Student: A tryptophan on one of the target's helices lies amid the residues this nanobody contacts. The target is a gamma-butyrobetaine hydroxylase-like N-terminal domain-containing protein from Candidatus Lambdaproteobacteria.

Target sequence: MARMPLQFRTKEVFYDGKVNILYQDGTLARFEYFSLRCACVCASCVDEVSGEKILDDSKVAKDIHPLDSAYVGNYGLRIHWSDGHDTGIYNFRWLRESFPHESEKVN

Starting nanobody: QVQLVESGGGLVRTGGSLRLSCAASGSSIRNYVAKWYRQAPGLQREWIATINPFGEVTYASSVEGRFTGSRENEETVYLYLNNLEPEDTAVYYCEVILPNTPDYYWGQGTQVTVSS

Backbone model:
Amino acid sequence: MARMPLQFRTKEVFYDGKVNILYQDGTLARFEYFSLRCACVCASCVDEVSGEKILDDSKVAKDIHPLDSAYVGNYGLRIHWSDGHDTGIYNFRWLRESFPHESEKVN
Amino acid sequence: QVQLVESGGGLVRTGGSLRLSCAASGSSIRNYVAKWYRQAPGLQREWIATINPFGEVTYASSVEGRFTGSRENEETVYLYLNNLEPEDTAVYYCEVILPNTPDYYWGQGTQVTVSS
Repeated sequence: MARMPLQFRTKEVFYDGKVNILYQDGTLARFEYFSLRCACVCASCVDEVSGEKILDDSKVAKDIHPLDSAYVGNYGLRIHWSDGHDTGIYNFRWLRESFPHESEKVN
Repeated sequence: QVQLVESGGGLVRTGGSLRLSCAASGSSIRNYVAKWYRQAPGLQREWIATINPFGEVTYASSVEGRFTGSRENEETVYLYLNNLEPEDTAVYYCEVILPNTPDYYWGQGTQVTVSS
């Protein structure tokens, strides 16, 4: 199977008050913690059958933040959030393609 | 596990319109990104449009203003082709990118032929 194109592979993930994903083509995506927590599409946050959003954004603490994180293979990121939520995987390609306004070219 | 079927292609005269469909079948899928591409004989595959999970669409400059993407529901997306020209002749493909796995899927394509 061919490798994922460089624009969808990460060079670095880091945290400075936002989740920062630097892609190998030099694009940087920056996500506010609250926004990324609310964008989770795991089975606890979105109904698998109907597709209806289960997570009520108004119940997510405004000071939500990561406690820990881990890569899932080369394709995604799992975050253990301060509300105890850790069941979602954030696919790097999916993030980039779903939220193009959160990205910008950097050097 | 997931199969994509493009449809709606055909022969149309210059200035005509077509609606292409991309339907996912198999396991239920949700919150995916759909992308449309086309490939004319002897040319590289060209990106046309991206439809994010929320229904927002971005377009290549070559088709902006003439083509419109939309999401019908969780399993089906459309590409409306308007004001077609012979240069739009190609096989049109959709690609689906899932949020929770490394898997991505392509269909076999649907032929669009625009006659003068």

How does the binder meet that tryptophan?

Tutor: Residues from all three CDR loops gather around it, Trp94, and its helical neighbours Arg93, Glu97 and Ser98. CDR3 also reaches the target's Val41, Tyr75 and Asn91. Numbering runs sequentially along each chain, without an antibody scheme. All structures and outcomes here are computed predictions, and no binding has been measured.

Student: Each candidate is made from the parent, the best design so far, and compared with it. What does the binder replacement Asn52Thr do?

Tutor: Asn52, in CDR2, rests against the target's Ser98 and hydrogen bonds to its backbone. The candidate ranks far better and becomes the parent. Threonine keeps the contact without the hydrogen bond, so its compact, branched shape may simply fit this spot more comfortably.

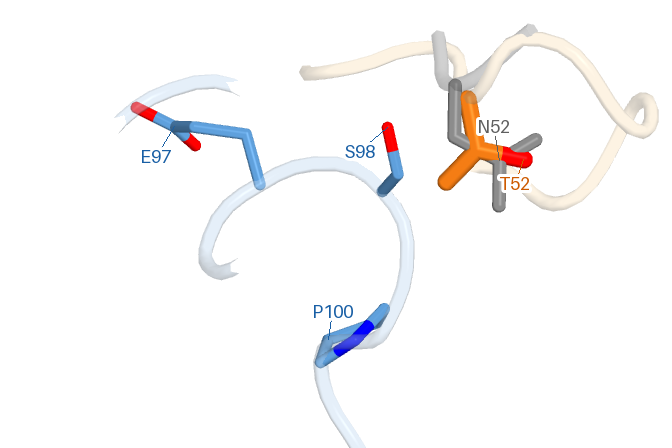
Asn52Thr near the target's Glu97, Ser98 and Pro100, with the old side chain gray, the new one orange and target residues blue. Throughout, dashed lines are the polar contacts of just the one model drawn; the text follows the consensus of the predictions, so the two can differ.

Student: And Leu98Ile, in CDR3?

Tutor: The backbone of Leu98 hydrogen bonds to the target's Asn91. This is a poorer predicted binder, so leucine stays. Isoleucine only grazes Asn91 and Trp94, and the bond is gone. Branching next to the backbone may shift the loop.

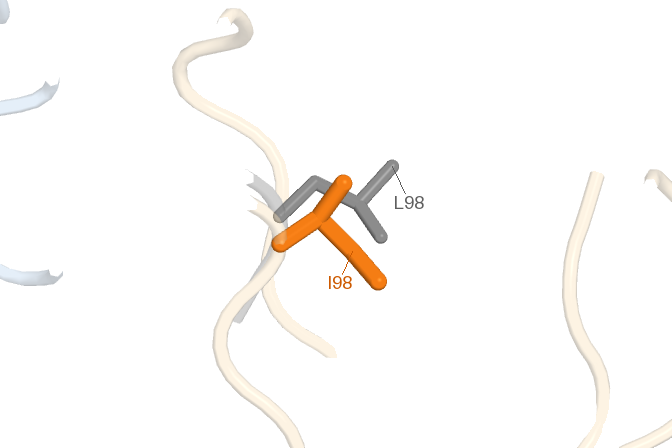
Leu98Ile, with no target residue near enough to be drawn.

Student: What about Asn100Met?

Tutor: Asn100, in CDR3, just brushes the target's Val41, Cys42, Tyr75 and Ile89. The modelled interface improves, and the replacement is carried forward. Methionine settles against Val41, Cys42, Gly88 and Ile89, while its backbone hydrogen bonds to Tyr75. A flexible, nonpolar chain probably suits this largely hydrophobic patch better than an amide.

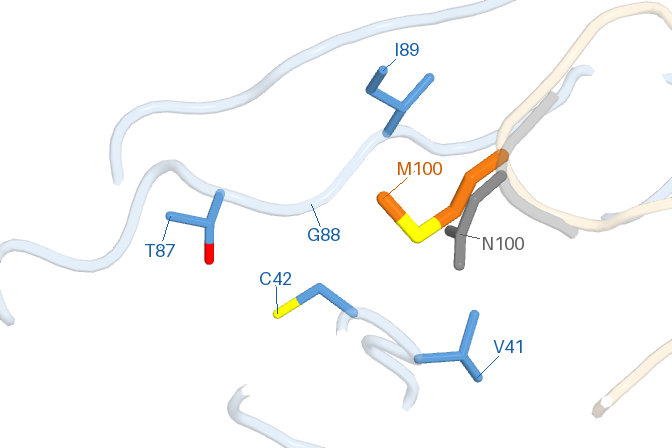
Asn100Met among the target's Val41, Cys42, Thr87, Gly88 and Ile89.

Student: How does Tyr32Phe + Thr101Ser + Tyr104Gln fare?

Tutor: Tyr32, in CDR1, lightly touches the target's Trp94. In CDR3, Thr101 bonds through its backbone to Asn91, and Tyr104 skims Arg93. The candidate ranks about level, and the parent stands. The new residues make the same contacts, which may explain it, although the binder's Phe54 loses a contact with Trp94.

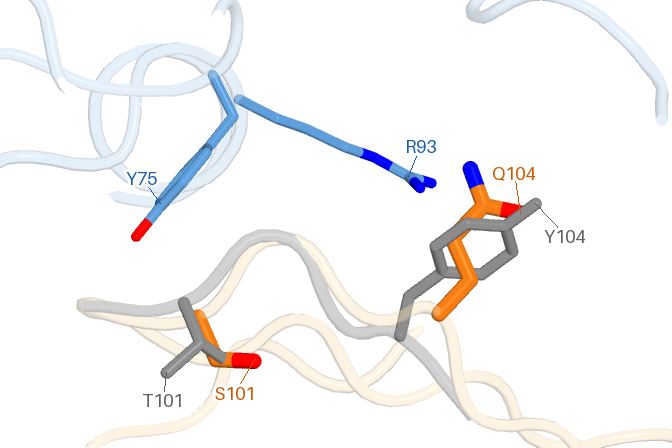
Thr101Ser and Tyr104Gln with the target's Tyr75 and Arg93.

Student: And Phe54Leu + Thr101Ser + Tyr104Gln?

Tutor: Phe54, in CDR2, lies against the target's Trp94 and Phe99; the other two start as before. Predicted binding is essentially unchanged, so nothing is kept. Ser101 and Gln104 preserve the old contacts, while Leu54 makes no lasting one. The ring at 54 seems dispensable, at least in this combination.

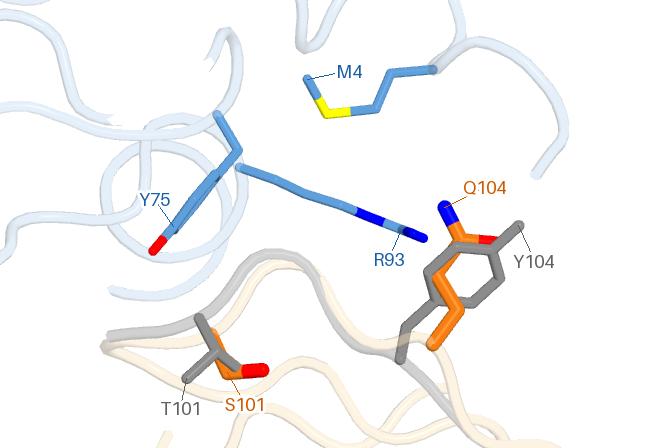
Thr101Ser and Tyr104Gln with the target's Met4, Tyr75 and Arg93.

Student: What happens with Pro102Ile?

Tutor: Pro102, in CDR3, leans on the target's Tyr75. The modelled interface deteriorates sharply, and proline stays. Isoleucine still reaches Tyr75, but the binder's Leu98 loses its backbone bond to Asn91. Proline's rigid ring may hold the loop in shape.

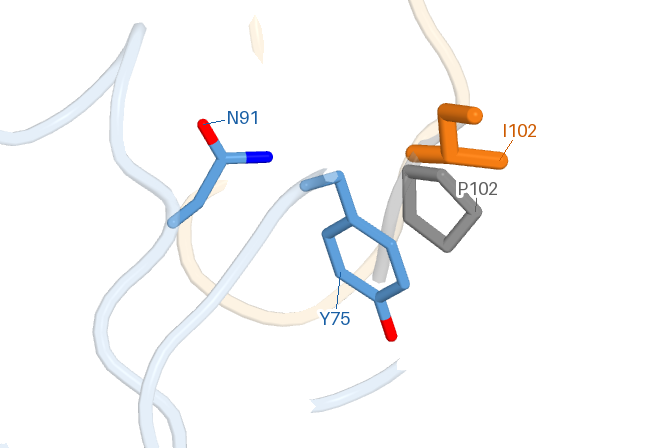
Pro102Ile beside the target's Tyr75 and Asn91.

Student: What of Pro53Ser + Glu95Trp + Leu98Val?

Tutor: Pro53, in CDR2, contacts the target's Trp94 and Ser98. Glu95, in CDR3, forms a salt bridge with Arg93, and Leu98 has its backbone bond to Asn91. This candidate ranks far worse and is set aside. It has no reliably predicted placement, so its contacts cannot be read. Losing the charge pair could matter, but no single replacement can be blamed.

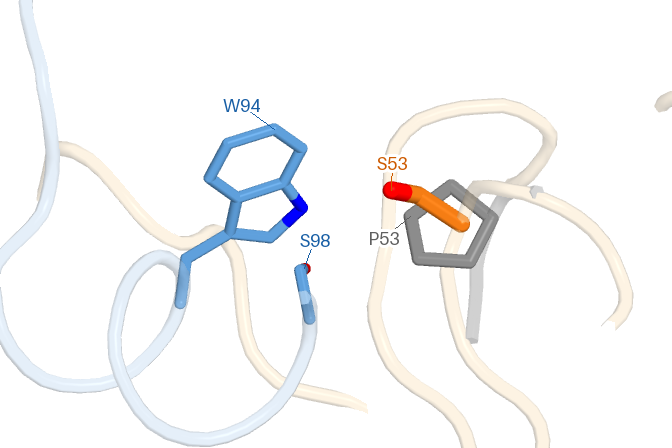
Pro53Ser, laid onto the parent's pose, with the target's Trp94 and Ser98.

Student: And Met100Ala?

Tutor: Met100 covers the target's Val41, Cys42, Gly88 and Ile89, and bonds to Tyr75. The alanine version is predicted to bind more weakly, so methionine remains. The backbone bond to Tyr75 survives, but the side-chain contacts vanish, as does the bond from the binder's Leu98 to Asn91. Like asparagine, alanine apparently leaves this patch poorly covered.

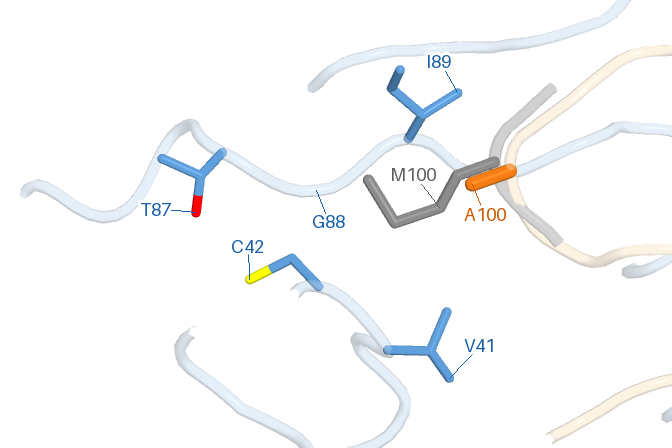
Met100Ala among the target's Val41, Cys42, Thr87, Gly88 and Ile89.

Student: How about Phe54Val + Glu95Arg + Ile97Arg?

Tutor: Phe54 touches the target's Trp94 and Phe99, Glu95 pairs with Arg93, and Ile97, in CDR3, sits against Arg93 and Trp94. The result is a much poorer predicted binder, which is dropped. Its position on the target is uncertain. Arginines facing Arg93 would plausibly be repelled, though the three replacements cannot be separated.

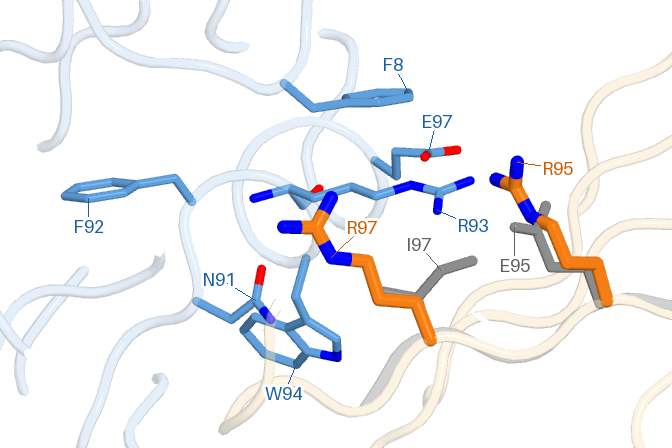
Ile97Arg and Glu95Arg, laid onto the parent's pose, near the target's Asn91, Arg93, Trp94 and Glu97.

Student: What does Val33Tyr do?

Tutor: Val33, in CDR1, nestles against the target's Trp94, Glu97 and Ser98. Tyrosine ranks far worse, and valine is retained. The new side chain keeps those contacts and adds hydrogen bonds to Arg93 and Glu97. However, the binder's Pro53 leaves Trp94 and Ser98, and its Glu56 loses a hydrogen bond to the target's His101. The large ring probably pushes CDR2 away.

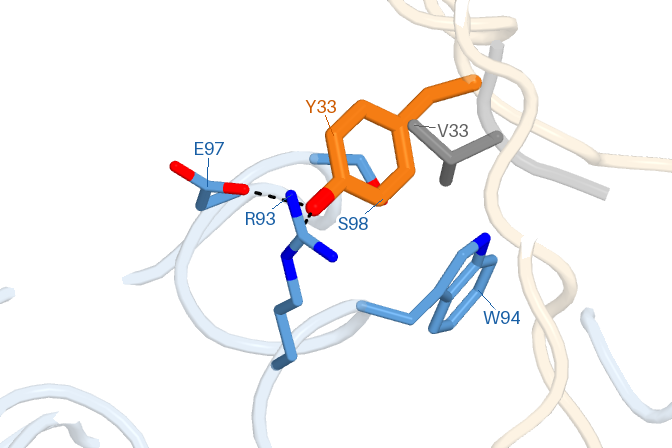
Val33Tyr with the target's Arg93, Trp94, Glu97 and Ser98.

Student: And Ile97Met?

Tutor: Ile97 rests on the target's Arg93 and Trp94. Predicted binding is much weaker, so the parent holds. Methionine touches Arg93 and Glu97 but misses Trp94, and the binder's Leu98 no longer bonds to Asn91. A longer, floppier chain seems to fit this space badly.

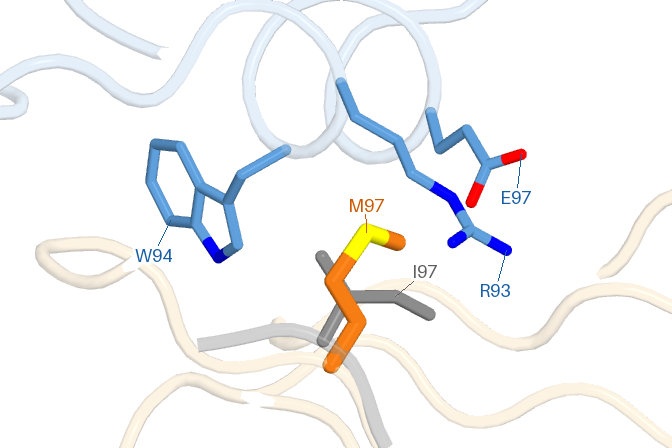
Ile97Met with the target's Arg93, Trp94 and Glu97.

Student: What about Ile97Leu?

Tutor: Starting from the same contacts with the target's Arg93 and Trp94, this candidate ranks worse, though less severely, and is not kept. Leucine touches both residues, so the contacts do not explain the loss. Perhaps isoleucine's branching near the backbone, which methionine also lacks, matters here.

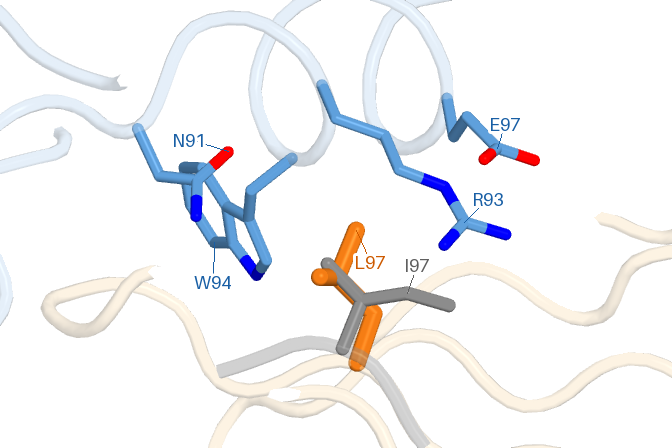
Ile97Leu with the target's Asn91, Arg93, Trp94 and Glu97.

Student: How does Pro99Tyr fare?

Tutor: Pro99, in CDR3, fits against the target's Val41 and Trp94 and makes a backbone-to-backbone hydrogen bond with Asn91. The candidate is a far poorer predicted binder, and proline stays. No dependable binding arrangement emerges. Tyrosine is probably too large for the space, and it also removes proline's restraint on the loop.

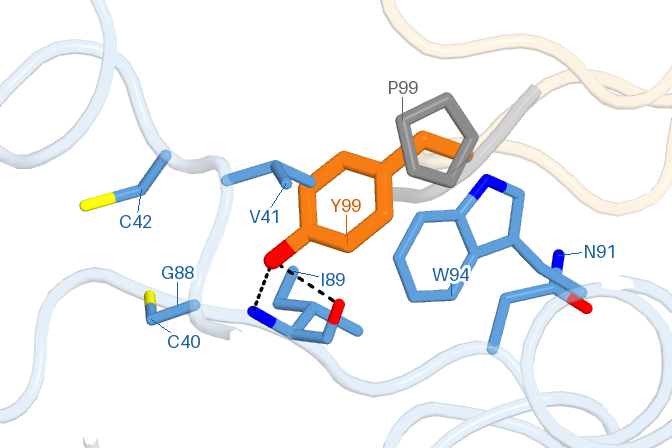
Pro99Tyr near the target's Val41, Cys42, Ile89, Asn91 and Trp94.

Student: And Tyr32Phe + Phe54Leu + Tyr104Gln?

Tutor: Tyr32 grazes the target's Trp94, Phe54 meets Trp94 and Phe99, and Tyr104 skims Arg93. This combination is predicted to bind more tightly and becomes the parent. Phe32 still grazes Trp94, and Leu54 has no persistent contact. Gln104 now hydrogen bonds to Arg93, and the binder's Asn31 to the backbone of the target's Gly51. These bonds may help, but no replacement earns the credit alone, since each also appears in a level-ranking candidate containing Thr101Ser.

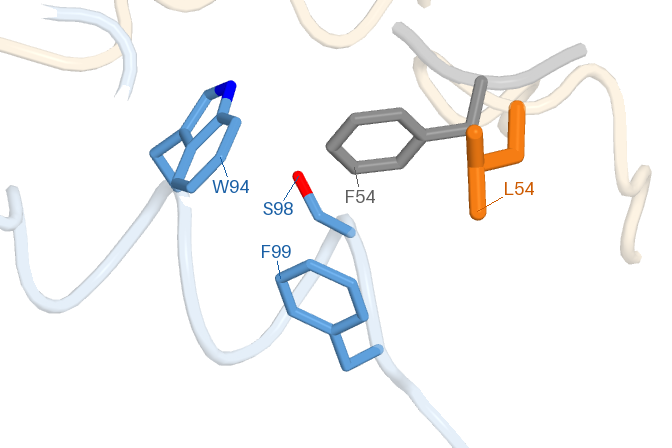
Phe54Leu with the target's Trp94, Ser98 and Phe99.

Student: What happens with Thr52Asn?

Tutor: Thr52 lies against the target's Ser98. The modelled interface deteriorates greatly, so threonine is kept. Asparagine regains its hydrogen bond to the Ser98 backbone, but the binder's Val33 loses Trp94, and the new bonds from Asn31 and Gln104 disappear. Asparagine may make its own bond at the expense of the wider fit.

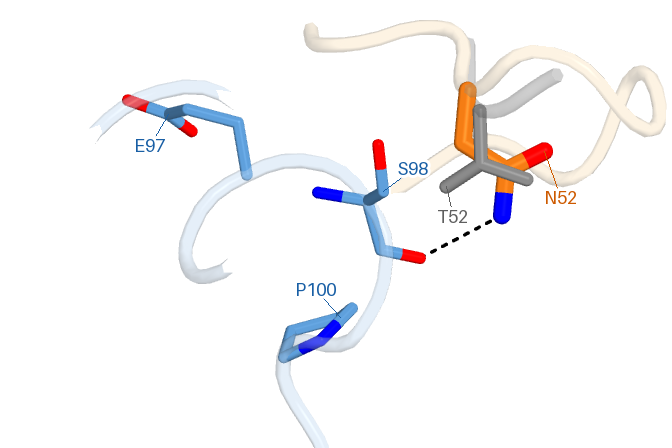
Thr52Asn near the target's Glu97, Ser98 and Pro100.

Student: And Glu95Ser?

Tutor: Glu95 makes the salt bridge to the target's Arg93. The candidate ranks far worse, and glutamate remains. Short, uncharged serine holds no regular contact, while the binder's Val33 loses Trp94 and its Asn31 loses the bond to Gly51. The charge pair likely helps position the whole nanobody.

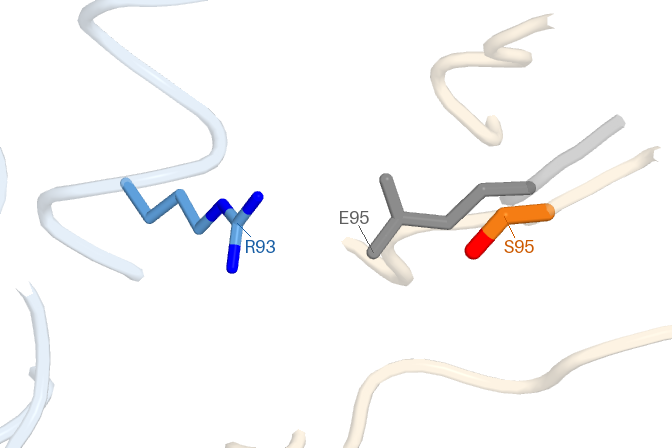
Glu95Ser opposite the target's Arg93.

Student: Which design is best overall?

Tutor: The one carrying Tyr32Phe + Asn52Thr + Phe54Leu + Asn100Met + Tyr104Gln. It ranks far better than the start, and its interface is predicted with confidence.

Final nanobody: QVQLVESGGGLVRTGGSLRLSCAASGSSIRNFVAKWYRQAPGLQREWIATITPLGEVTYASSVEGRFTGSRENEETVYLYLNNLEPEDTAVYYCEVILPMTPDQYWGQGTQVTVSS

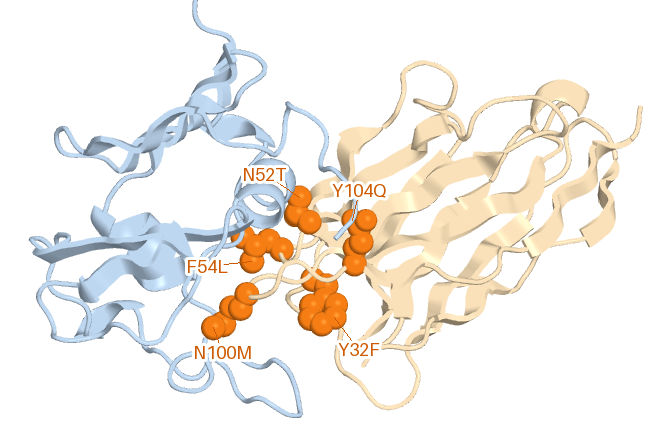
The final complex, with the target pale blue, the binder pale orange and side chains that differ from the start as orange spheres.

Student: So what does this target want from a binder?

Tutor: The predictions favor compact side chains around the target's Trp94 and Ser98: the binder's Val33, Thr52 and Ile97. They favor glutamate at binder position 95, facing Arg93, and a long nonpolar residue such as methionine at 100, covering the target's Val41, Cys42 and Ile89. In CDR3, they favor keeping Leu98, Pro99 and Pro102, which appear to support the backbone bonds to Asn91. Binder positions 32, 54 and 104 look more tolerant, with Phe, Leu and Gln favored as a set.

They disfavor large rings at 33 or 99, even conservative swaps at 97 or 98, and removing the negative charge opposite Arg93. An added hydrogen bond, as with Tyr33 or Asn52, is not predicted to pay when the surrounding fit suffers.